# Antibody design against a Klebsiella pneumoniae oxidoreductase

Target, from an SDR family NAD(P)-dependent oxidoreductase: MARVVVITGGGTGIGAACPRLMRAAGDRVFITGRREAPLQAVADETGATALVGDAADGEVWRQRLLPAILDQTGGIDVLICSAGGQSAKADRRE

Starting Fv, each chain numbered sequentially: VH: QVQLVESGGGVVQPGRSLRLSCAASGFTFSSANMHWIRQSPGKGLEWVAIIILKFNLDYYADSVKGRFTISRDNSKNTLYLQMNSLRAEDTAVYYCAKRPSGYSYSAVLDDVWGQGTTVTVSS VL: DIQMTQSPSTLSTSVGDRVTITCRASQSIMNLLAWYQQKPGKAPKLLIYKGDDLQSGVPSRFSGSGSGTEFTLTISSLQPDDFATYYCQQRLSGFTFGQGTKLEIK

Here is the predicted structure of the unmutated complex.
């Protein structure tokens, strides 16, 4: 039931609204974005975990954000891009 | 109960190799996050490597990148650290650790360390 | 690379005292900070995660506070079992530790 959800751009706009809904459903939620203050405000309100960094930068994603998330969870079930509000498959190597 | 037992430490000359083992029990090994962490009088606690076993992703501290390899054997519930081209500054007690990971914010996090194995690199 | 600086390095103190240990990160780590206790000859033991969340089985006299770059571990009334070395660790990037704070009997 609980899922691991990563929301890019989770400090503003549509990306800021999703964490509240998903935390209420019992999901473990990470929010990412370039600016710490908006992210921390959402994290404080919802209990999401804020990770400052631009997930669209492949090096930042692969080398910094991904290991930080996976160290805590062991997996990602949903990836939401705030600009489109999309879901993605769990990140797996097979 | 979760248990981790390290072995394979010893005294070696610089430039030589050692392989450390960490025998694990009491949890689902194949999906765990596992770390090697070392401790020396000069540098204190220093993170060495992580493997995210579910995805076979590994990451290393810059000080060991290219010389050390973290790996595992799921059939034996065993984590390894292959240490090549050893240097005096690699002298430390090496711990394996199961780091907490979980899908629920309400879950109690279980952070378990072994007792350590000592590596001494000296001429 | 995120550097973690603890202060003080050593603290002489007495049973019953209130103890405060600080940890400063070279850049923001949000709340991704853990505190560990280590006694001689033993592996570190997790006390606090995510800055202020107490690990199961840890006495309530331990507490954590802070976010961003400045974090504090507080022991409200020191007990004999609390004389040890304490480390902070950031879990954002590179999982680096502070250099440790040794609590000694005055």
């Amino acid at each position: 039931m609980a899922r691991v959800v990563v929301i890019t751009g989770g400090g503003t706009g549509i990306g800021a609204a999703c964490p509240r809904l998903m935390r209420a459903a019992g999901d473990r939620v990470f929010i990412t974005g370039r600016r710490e203050a908006p992210l921390q405000a959402v994290a404080d309100e919802t209990g999401a975990t804020a990770l400052v960094g631009d997930a669209a930068d492949g090096e930042v994603w692969r080398q910094r954000l991904l290991p930080a998330i996976l160290d805590q969870t062991g997996g990602i079930d949903v990836l939401i891009c705030s600009a489109g509000g999309q879901s993605a498959k769990a990140d797996r190597r097979e | 109960q979760v248990q981790l037992v390290e072995s394979g430490g010893g005294v070696v000359q610089p430039g030589r190799s050692l392989r450390l083992s960490c025998a694990a029990s009491g949890f689902t090994f194949s999906s765990a996050n596992m770390h090697w962490i070392r401790q020396s009088p000069g540098k204190g606690l220093e993170w060495v490597a992580i493997i995210i076993l579910k995805f076979n992703l590994d990451y290393y501290a810059d000080s060991v990148k290219g010389r050390f390899t973290i790996s595992r054997d799921n059939s034996k519930n065993t984590l390894y650290l292959q240490m090549n081209s050893l240097r005096a500054e690699d002298t430390a007690v090496y711990y394996c650790a199961k780091r907490p990971s979980g899908y629920s914010y309400s879950a109690v996090l279980d952070d378990v360390w072994g007792q350590g194995t000592t590596v001494t690199v000296s001429s | 690379d995120i550097q973690m600086t603890q202060s003080p390095s050593t603290l002489s103190t007495s049973v019953g005292d209130r103890v405060t240990i600080t940890c400063r990160a070279s850049q923001s780590i949000m709340n991704l900070l853990a505190w560990y206790q280590q006694k001689p000859g033993k592996a570190p033991k997790l006390l606090i995660y995510k800055g202020d969340d107490l690990q199961s089985g840890v006495p309530s006299r331990f507490s954590g506070s802070g976010s961003g770059t400045e974090f504090t571990l507080t022991i409200s009334s020191l007990q004999p079992d609390d004389f040890a070395t304490y480390y902070c660790q950031q879990r954002l990037s590179g999982f680096t530790f502070g250099q440790g704070t040794k609590l000694e009997i005055k």

Every structure and binding outcome here is computed rather than measured.

## Variant 1

Q: Heavy F55 rests against target L70 and G75, heavy Y59 contacts R62 and P67, and light R91 salt-bridges D71. How does heavy F55W + heavy Y59H + light R91I affect binding?

A: Predicted binding weakens, with no reliable pose. Isoleucine cannot pair with D71's charge, which may contribute.

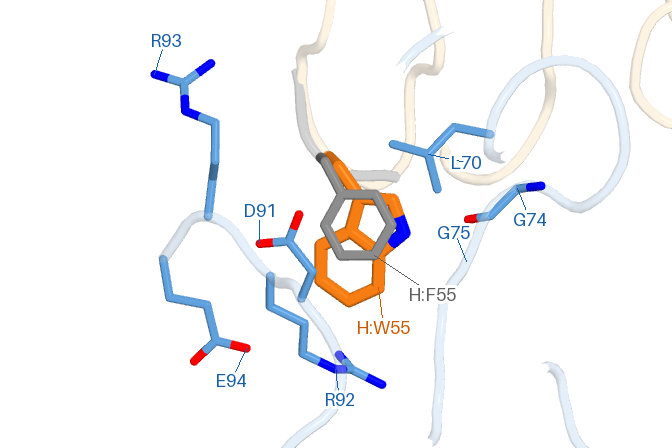
Heavy F55W overlaid on the earlier pose near target L70 and G75, with the old side chain gray, the new orange and the target blue. Throughout, dashed lines are the polar contacts of just the one model drawn; the text follows the consensus of the predictions, so the two can differ.

## Variant 2

Q: Heavy N56 has no stable contact, heavy Y105 lies against target R23 and R28, and light R91 pairs with D71. Would dropping heavy N56G + heavy Y105K + light R91W mean missing a better binder?

A: No; modelled binding declines and the pose is uncertain. Lysine beside two arginines probably invites repulsion.

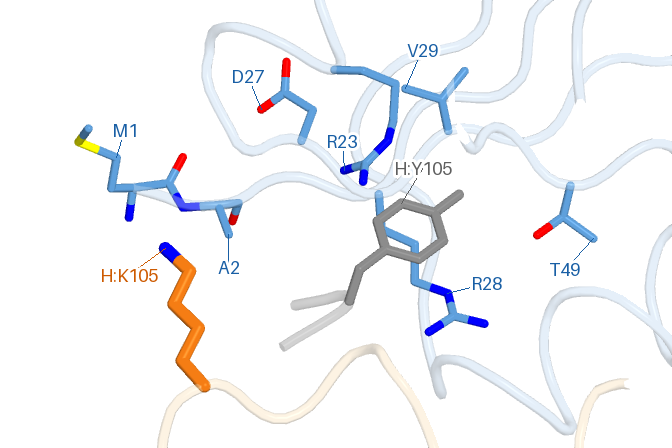
Heavy Y105K overlaid on the earlier pose near target R23 and R28.

## Variant 3

Q: Heavy Y59 contacts target R62 and P67, heavy S101 touches T73, and heavy G102 shares a backbone hydrogen bond with Q72. Does heavy Y59L + S101Y + G102R outperform the current lead?

A: No; predicted performance is on par, so the lead stays. The pose shifts and heavy R102 salt-bridges target D77, but lost bonds to R62, D71 and Q72 may offset that.

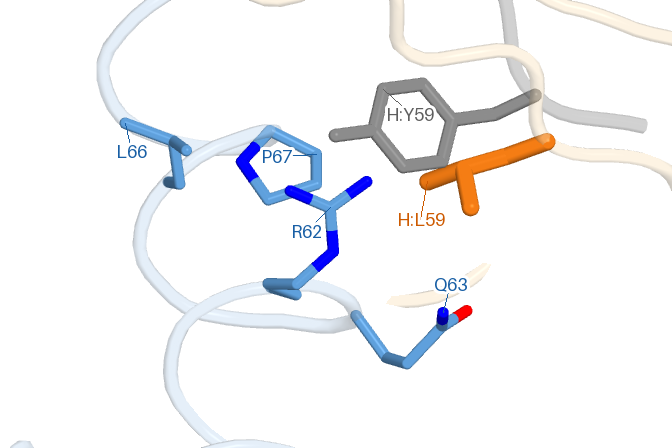
Heavy Y59L beside target R62 and P67.

## Variant 4

Q: Heavy N33 hydrogen-bonds to the backbone of target L70 and D71, heavy L57 grazes L66 and L70, and light K50 sits near R28. Is heavy N33L + heavy L57F + light K50R positive, negative or null for affinity?

A: Negative, by prediction, without a dependable pose. Leucine cannot make asparagine's side-chain hydrogen bonds, a plausible cost.

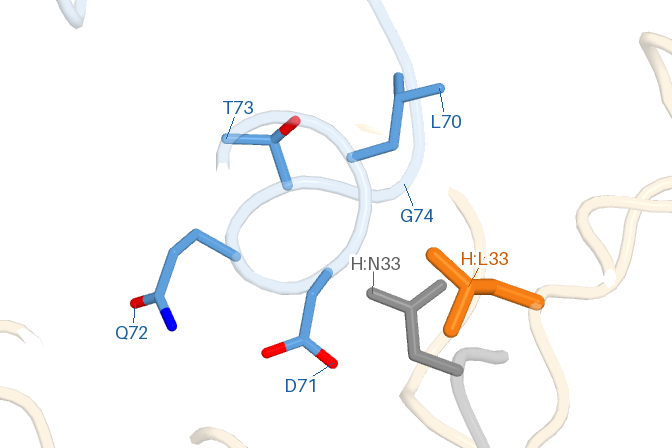
Heavy N33L beside target L70 and D71.

## Variant 5

Q: Heavy K54 brushes target G74, heavy R99 brushes D71, and heavy P100 brushes D71 and Q72. Does heavy K54R + R99Y + P100I raise binding?

A: It lowers computed binding, and no convincing pose emerges. Such faint contacts do not explain the loss.

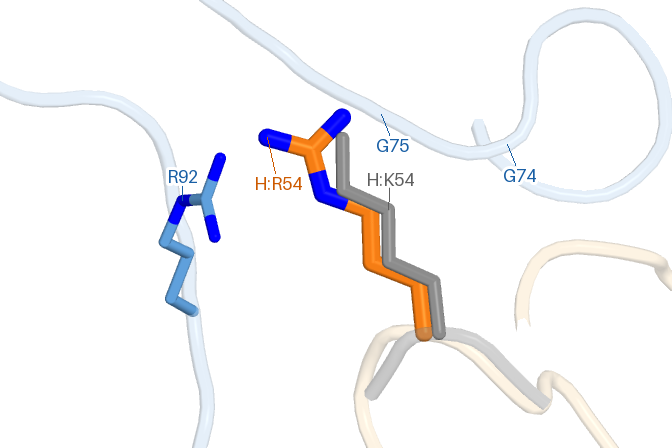
Heavy K54R overlaid on the earlier pose near target G74 and G75.

## Variant 6

Q: Heavy N33 bonds to the target backbone at L70 and D71, heavy F55 covers L70 and G75, and heavy S101 meets T73. What does heavy N33D + F55K + S101T do to binding?

A: Predicted strength falls, and the placement is unresolved. Aspartate may repel target D71, while lysine seems a poor cover for L70.

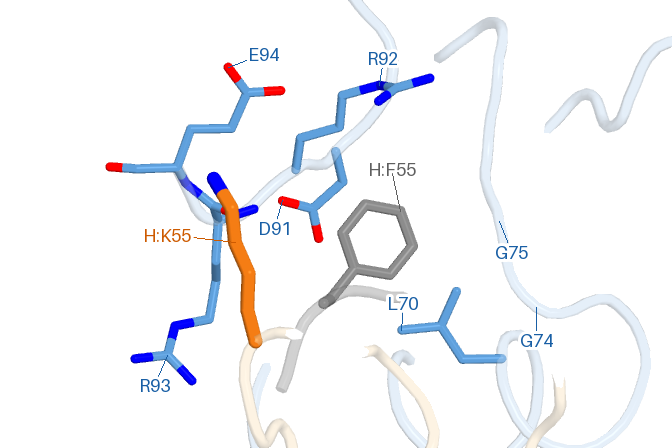
Heavy F55K overlaid on the earlier pose near target L70 and G75.

## Variant 7

Q: Heavy N56 lacks a lasting contact, heavy Y103 lies against target R3, V4 and D77, and light L92 skims L51, R64 and A68. Would skipping heavy N56Q + heavy Y103R + light L92E forfeit a better binder?

A: No; it is expected to bind about equally, and the lead stands. Heavy R103 salt-bridges target D77 and light E92 bonds to V52's backbone, without evident net benefit.

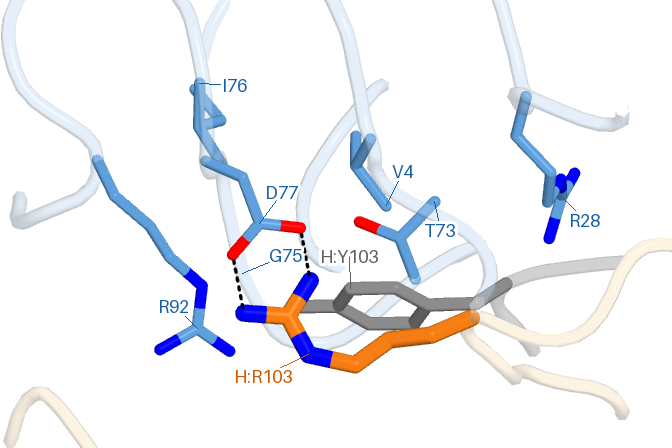
Heavy Y103R beside target V4, G75 and D77.

## Variant 8

Q: Heavy G102 bonds to target Q72's backbone, light M30 touches A50 and V52, and light F95 abuts D71. Does heavy G102D + light M30Q + light F95N beat the current lead?

A: Yes, in the model, and all three carry forward. Heavy D102 keeps the backbone bond and salt-bridges target R28. Light Q30 hydrogen-bonds to A48 and T49, and light N95 to D71, although light S28 loses its bond to E36. Polar partners probably suit these polar groups better.

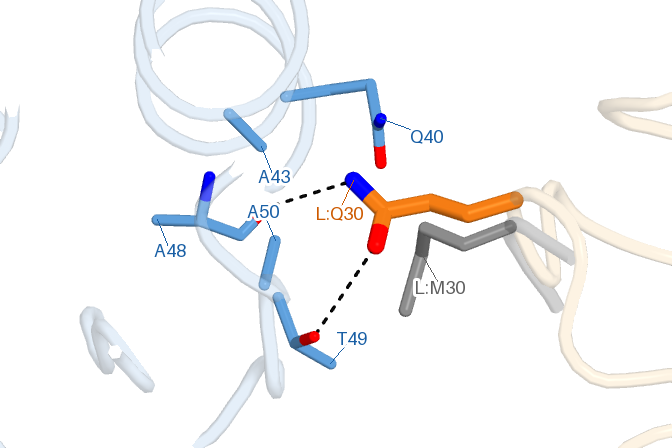
Light M30Q near target A48 and T49, with the old binder overlaid on the new pose.

## Variant 9

Q: Heavy F55 now touches target G75, while heavy Y103 contacts V4 and T73 and hydrogen-bonds to D77. Is heavy F55Y + Y103R positive, negative or null?

A: Positive, the prediction says, and both join the lead. Heavy Y55 spans target L70, G75, R92 and E94. Heavy R103 salt-bridges D77, while heavy D102 trades its R28 bridge for a backbone bond. Since heavy Y103R also appeared in a neutral variant, the tyrosine or the changed surroundings may matter.

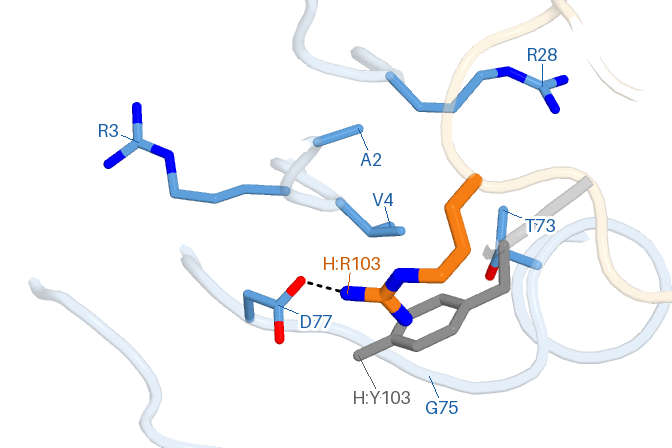
Heavy Y103R beside target V4 and D77.

## Variant 10

Q: Heavy S101 touches target T73, heavy Y105 leans on R23 and R28, and light L32 grazes R28, T49 and Q72. Does heavy S101F + heavy Y105D + light L32E raise binding?

A: It does in the prediction, and becomes the current lead. Heavy F101 covers target T73 and G74, heavy D105 salt-bridges R23, and light E32 and heavy D102 both bridge to R28. Acids around this basic patch and broader packing probably help, though their shares are unknown.

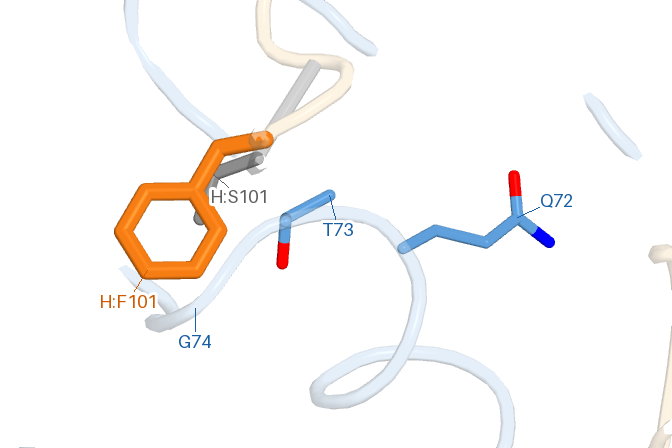
Heavy S101F beside target T73 and G74.

## Variant 11

Q: Heavy I52 contacts target L70, while heavy R103 and D105 salt-bridge D77 and R23 respectively. What is the effect of heavy I52L + R103L + D105L?

A: Predicted binding drops sharply. Heavy L52 still meets target L70, but both salt bridges vanish, as do heavy R103's bonds to the T73 and G75 backbone. Those losses are the likely cause.

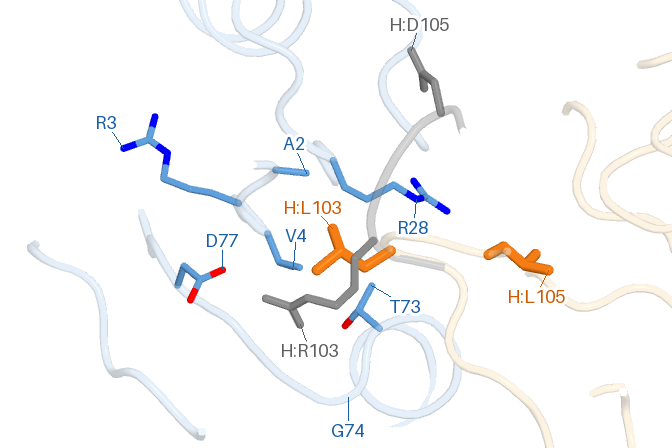
Heavy R103L + D105L, with target V4, R28, T73 and D77.

## Variant 12

Q: Heavy L53 holds no consistent contact, light S93 skims target R64 and A68, and light G94 skims D71. Would discarding heavy L53Y + light S93I + light G94L lose a better binder?

A: Yes; it is predicted to bind better and takes the lead. Heavy Y53 reaches target G74, light I93 settles against R64 and A68, and light L94 against P67 and D71. The larger side chains probably bury more surface, outweighing lost hydrogen bonds to the D71 and G75 backbone.

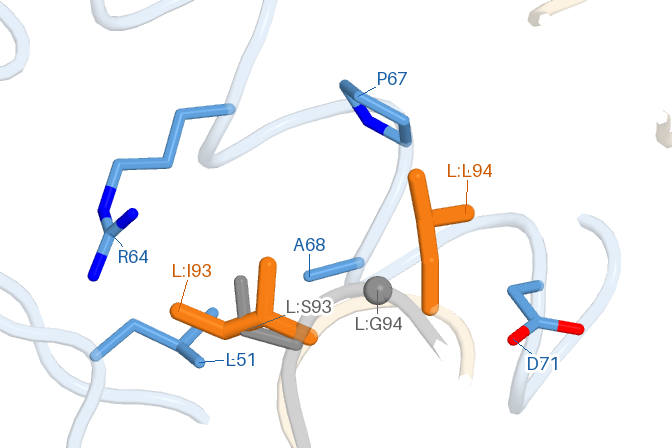
Light S93I + G94L beside target R64, P67, A68 and D71.

## Variant 13

Q: Heavy F101 covers target T73 and G74, and light R91 makes a backbone bond to Q72. Does heavy F101N + light R91Y outperform the current lead?

A: No; it falls far behind in predicted binding. The Q72 bond survives, but heavy N101 misses target G74, and heavy R99 loses a salt bridge to D71. Thinner packing and less positive charge near D71 could both contribute.

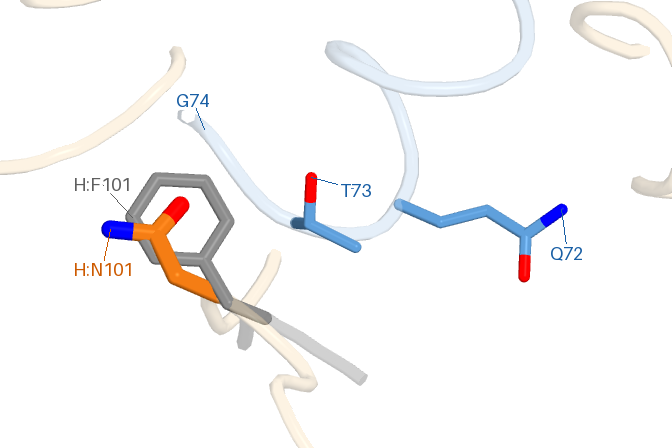
Heavy F101N beside target T73 and G74.

## Variant 14

Q: Heavy L57 grazes target L66 and L70, heavy F101 covers T73 and G74, and light L92 contacts L51 and Q72. Is heavy L57A + heavy F101I + light L92E positive, negative or null?

A: Strongly negative, as modelled. Light E92 keeps both contacts, but heavy I101 misses target G74, and heavy Y59 loses its bond to R62. Light L92E earlier appeared in a neutral variant, so suspicion leans toward the heavy replacements.

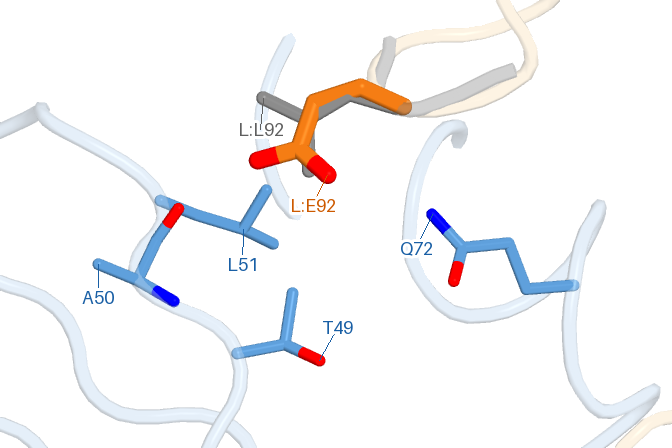
Light L92E beside target L51 and Q72.

## Variant 15

Q: Heavy Y59 contacts target R62 and P67, heavy F101 covers T73 and G74, and light S28 brushes E36 and Q40. Does heavy Y59S + heavy F101L + light S28N raise binding?

A: No; computed binding falls, and the lead stays. Heavy S59 bonds to target Q63 and light N28 to E36, but heavy L101 misses T73, and heavy D105 displaces heavy D102 as a partner for R28. Losing the ring's coverage may again contribute.

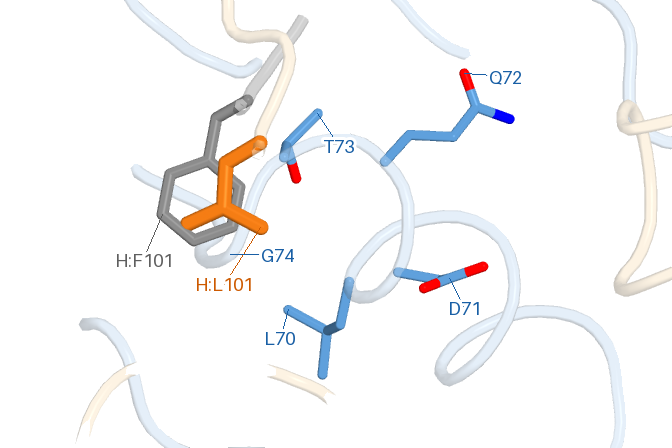
Heavy F101L beside target T73 and G74.

## What this target wants

The best design is variant 12, with a confidently modelled interface and far better predicted binding than the start: VH: QVQLVESGGGVVQPGRSLRLSCAASGFTFSSANMHWIRQSPGKGLEWVAIIIYKYNLDYYADSVKGRFTISRDNSKNTLYLQMNSLRAEDTAVYYCAKRPFDRSDSAVLDDVWGQGTTVTVSS VL: DIQMTQSPSTLSTSVGDRVTITCRASQSIQNELAWYQQKPGKAPKLLIYKGDDLQSGVPSRFSGSGSGTEFTLTISSLQPDDFATYYCQQRLILNTFGQGTKLEIK

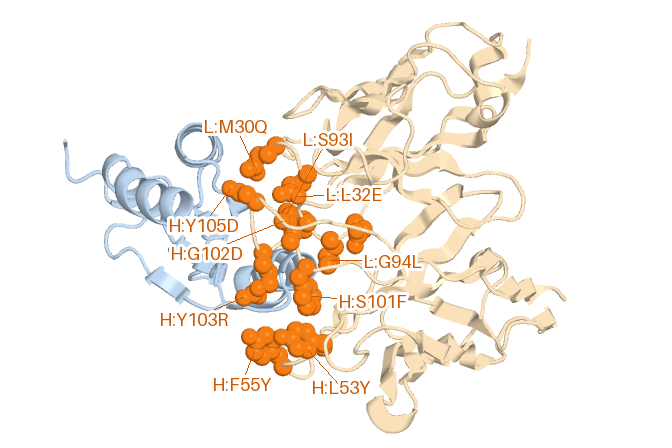
The final complex, with the target pale blue, the binder pale orange and side chains differing from the start as orange spheres.

Replacements always came in groups, so single-position preferences are inferences. The predictions favor matched charges: acids at heavy 102, heavy 105 and light 32 for target R23 and R28, and arginine at heavy 103 for D77. Target D71 suits polar partners, namely heavy H35, heavy R99 and light N95, with heavy N33 bonding to the neighboring L70 backbone.

They also favor aromatic rings at heavy 53, 55 and 101 over target L70 and T73 to G75, heavy Y59 at R62 and P67, and branched hydrophobic side chains at light 93 and 94 along R64 to D71. Light Q30 supplies a polar contact with the strand at T49 and A50.

The predictions argue against leucines in place of the charges at heavy 103 and 105, lysine at heavy 55 or 105, tryptophan at heavy 55, and giving up heavy F101. Every variant replacing heavy N33 or light R91 also fared worse.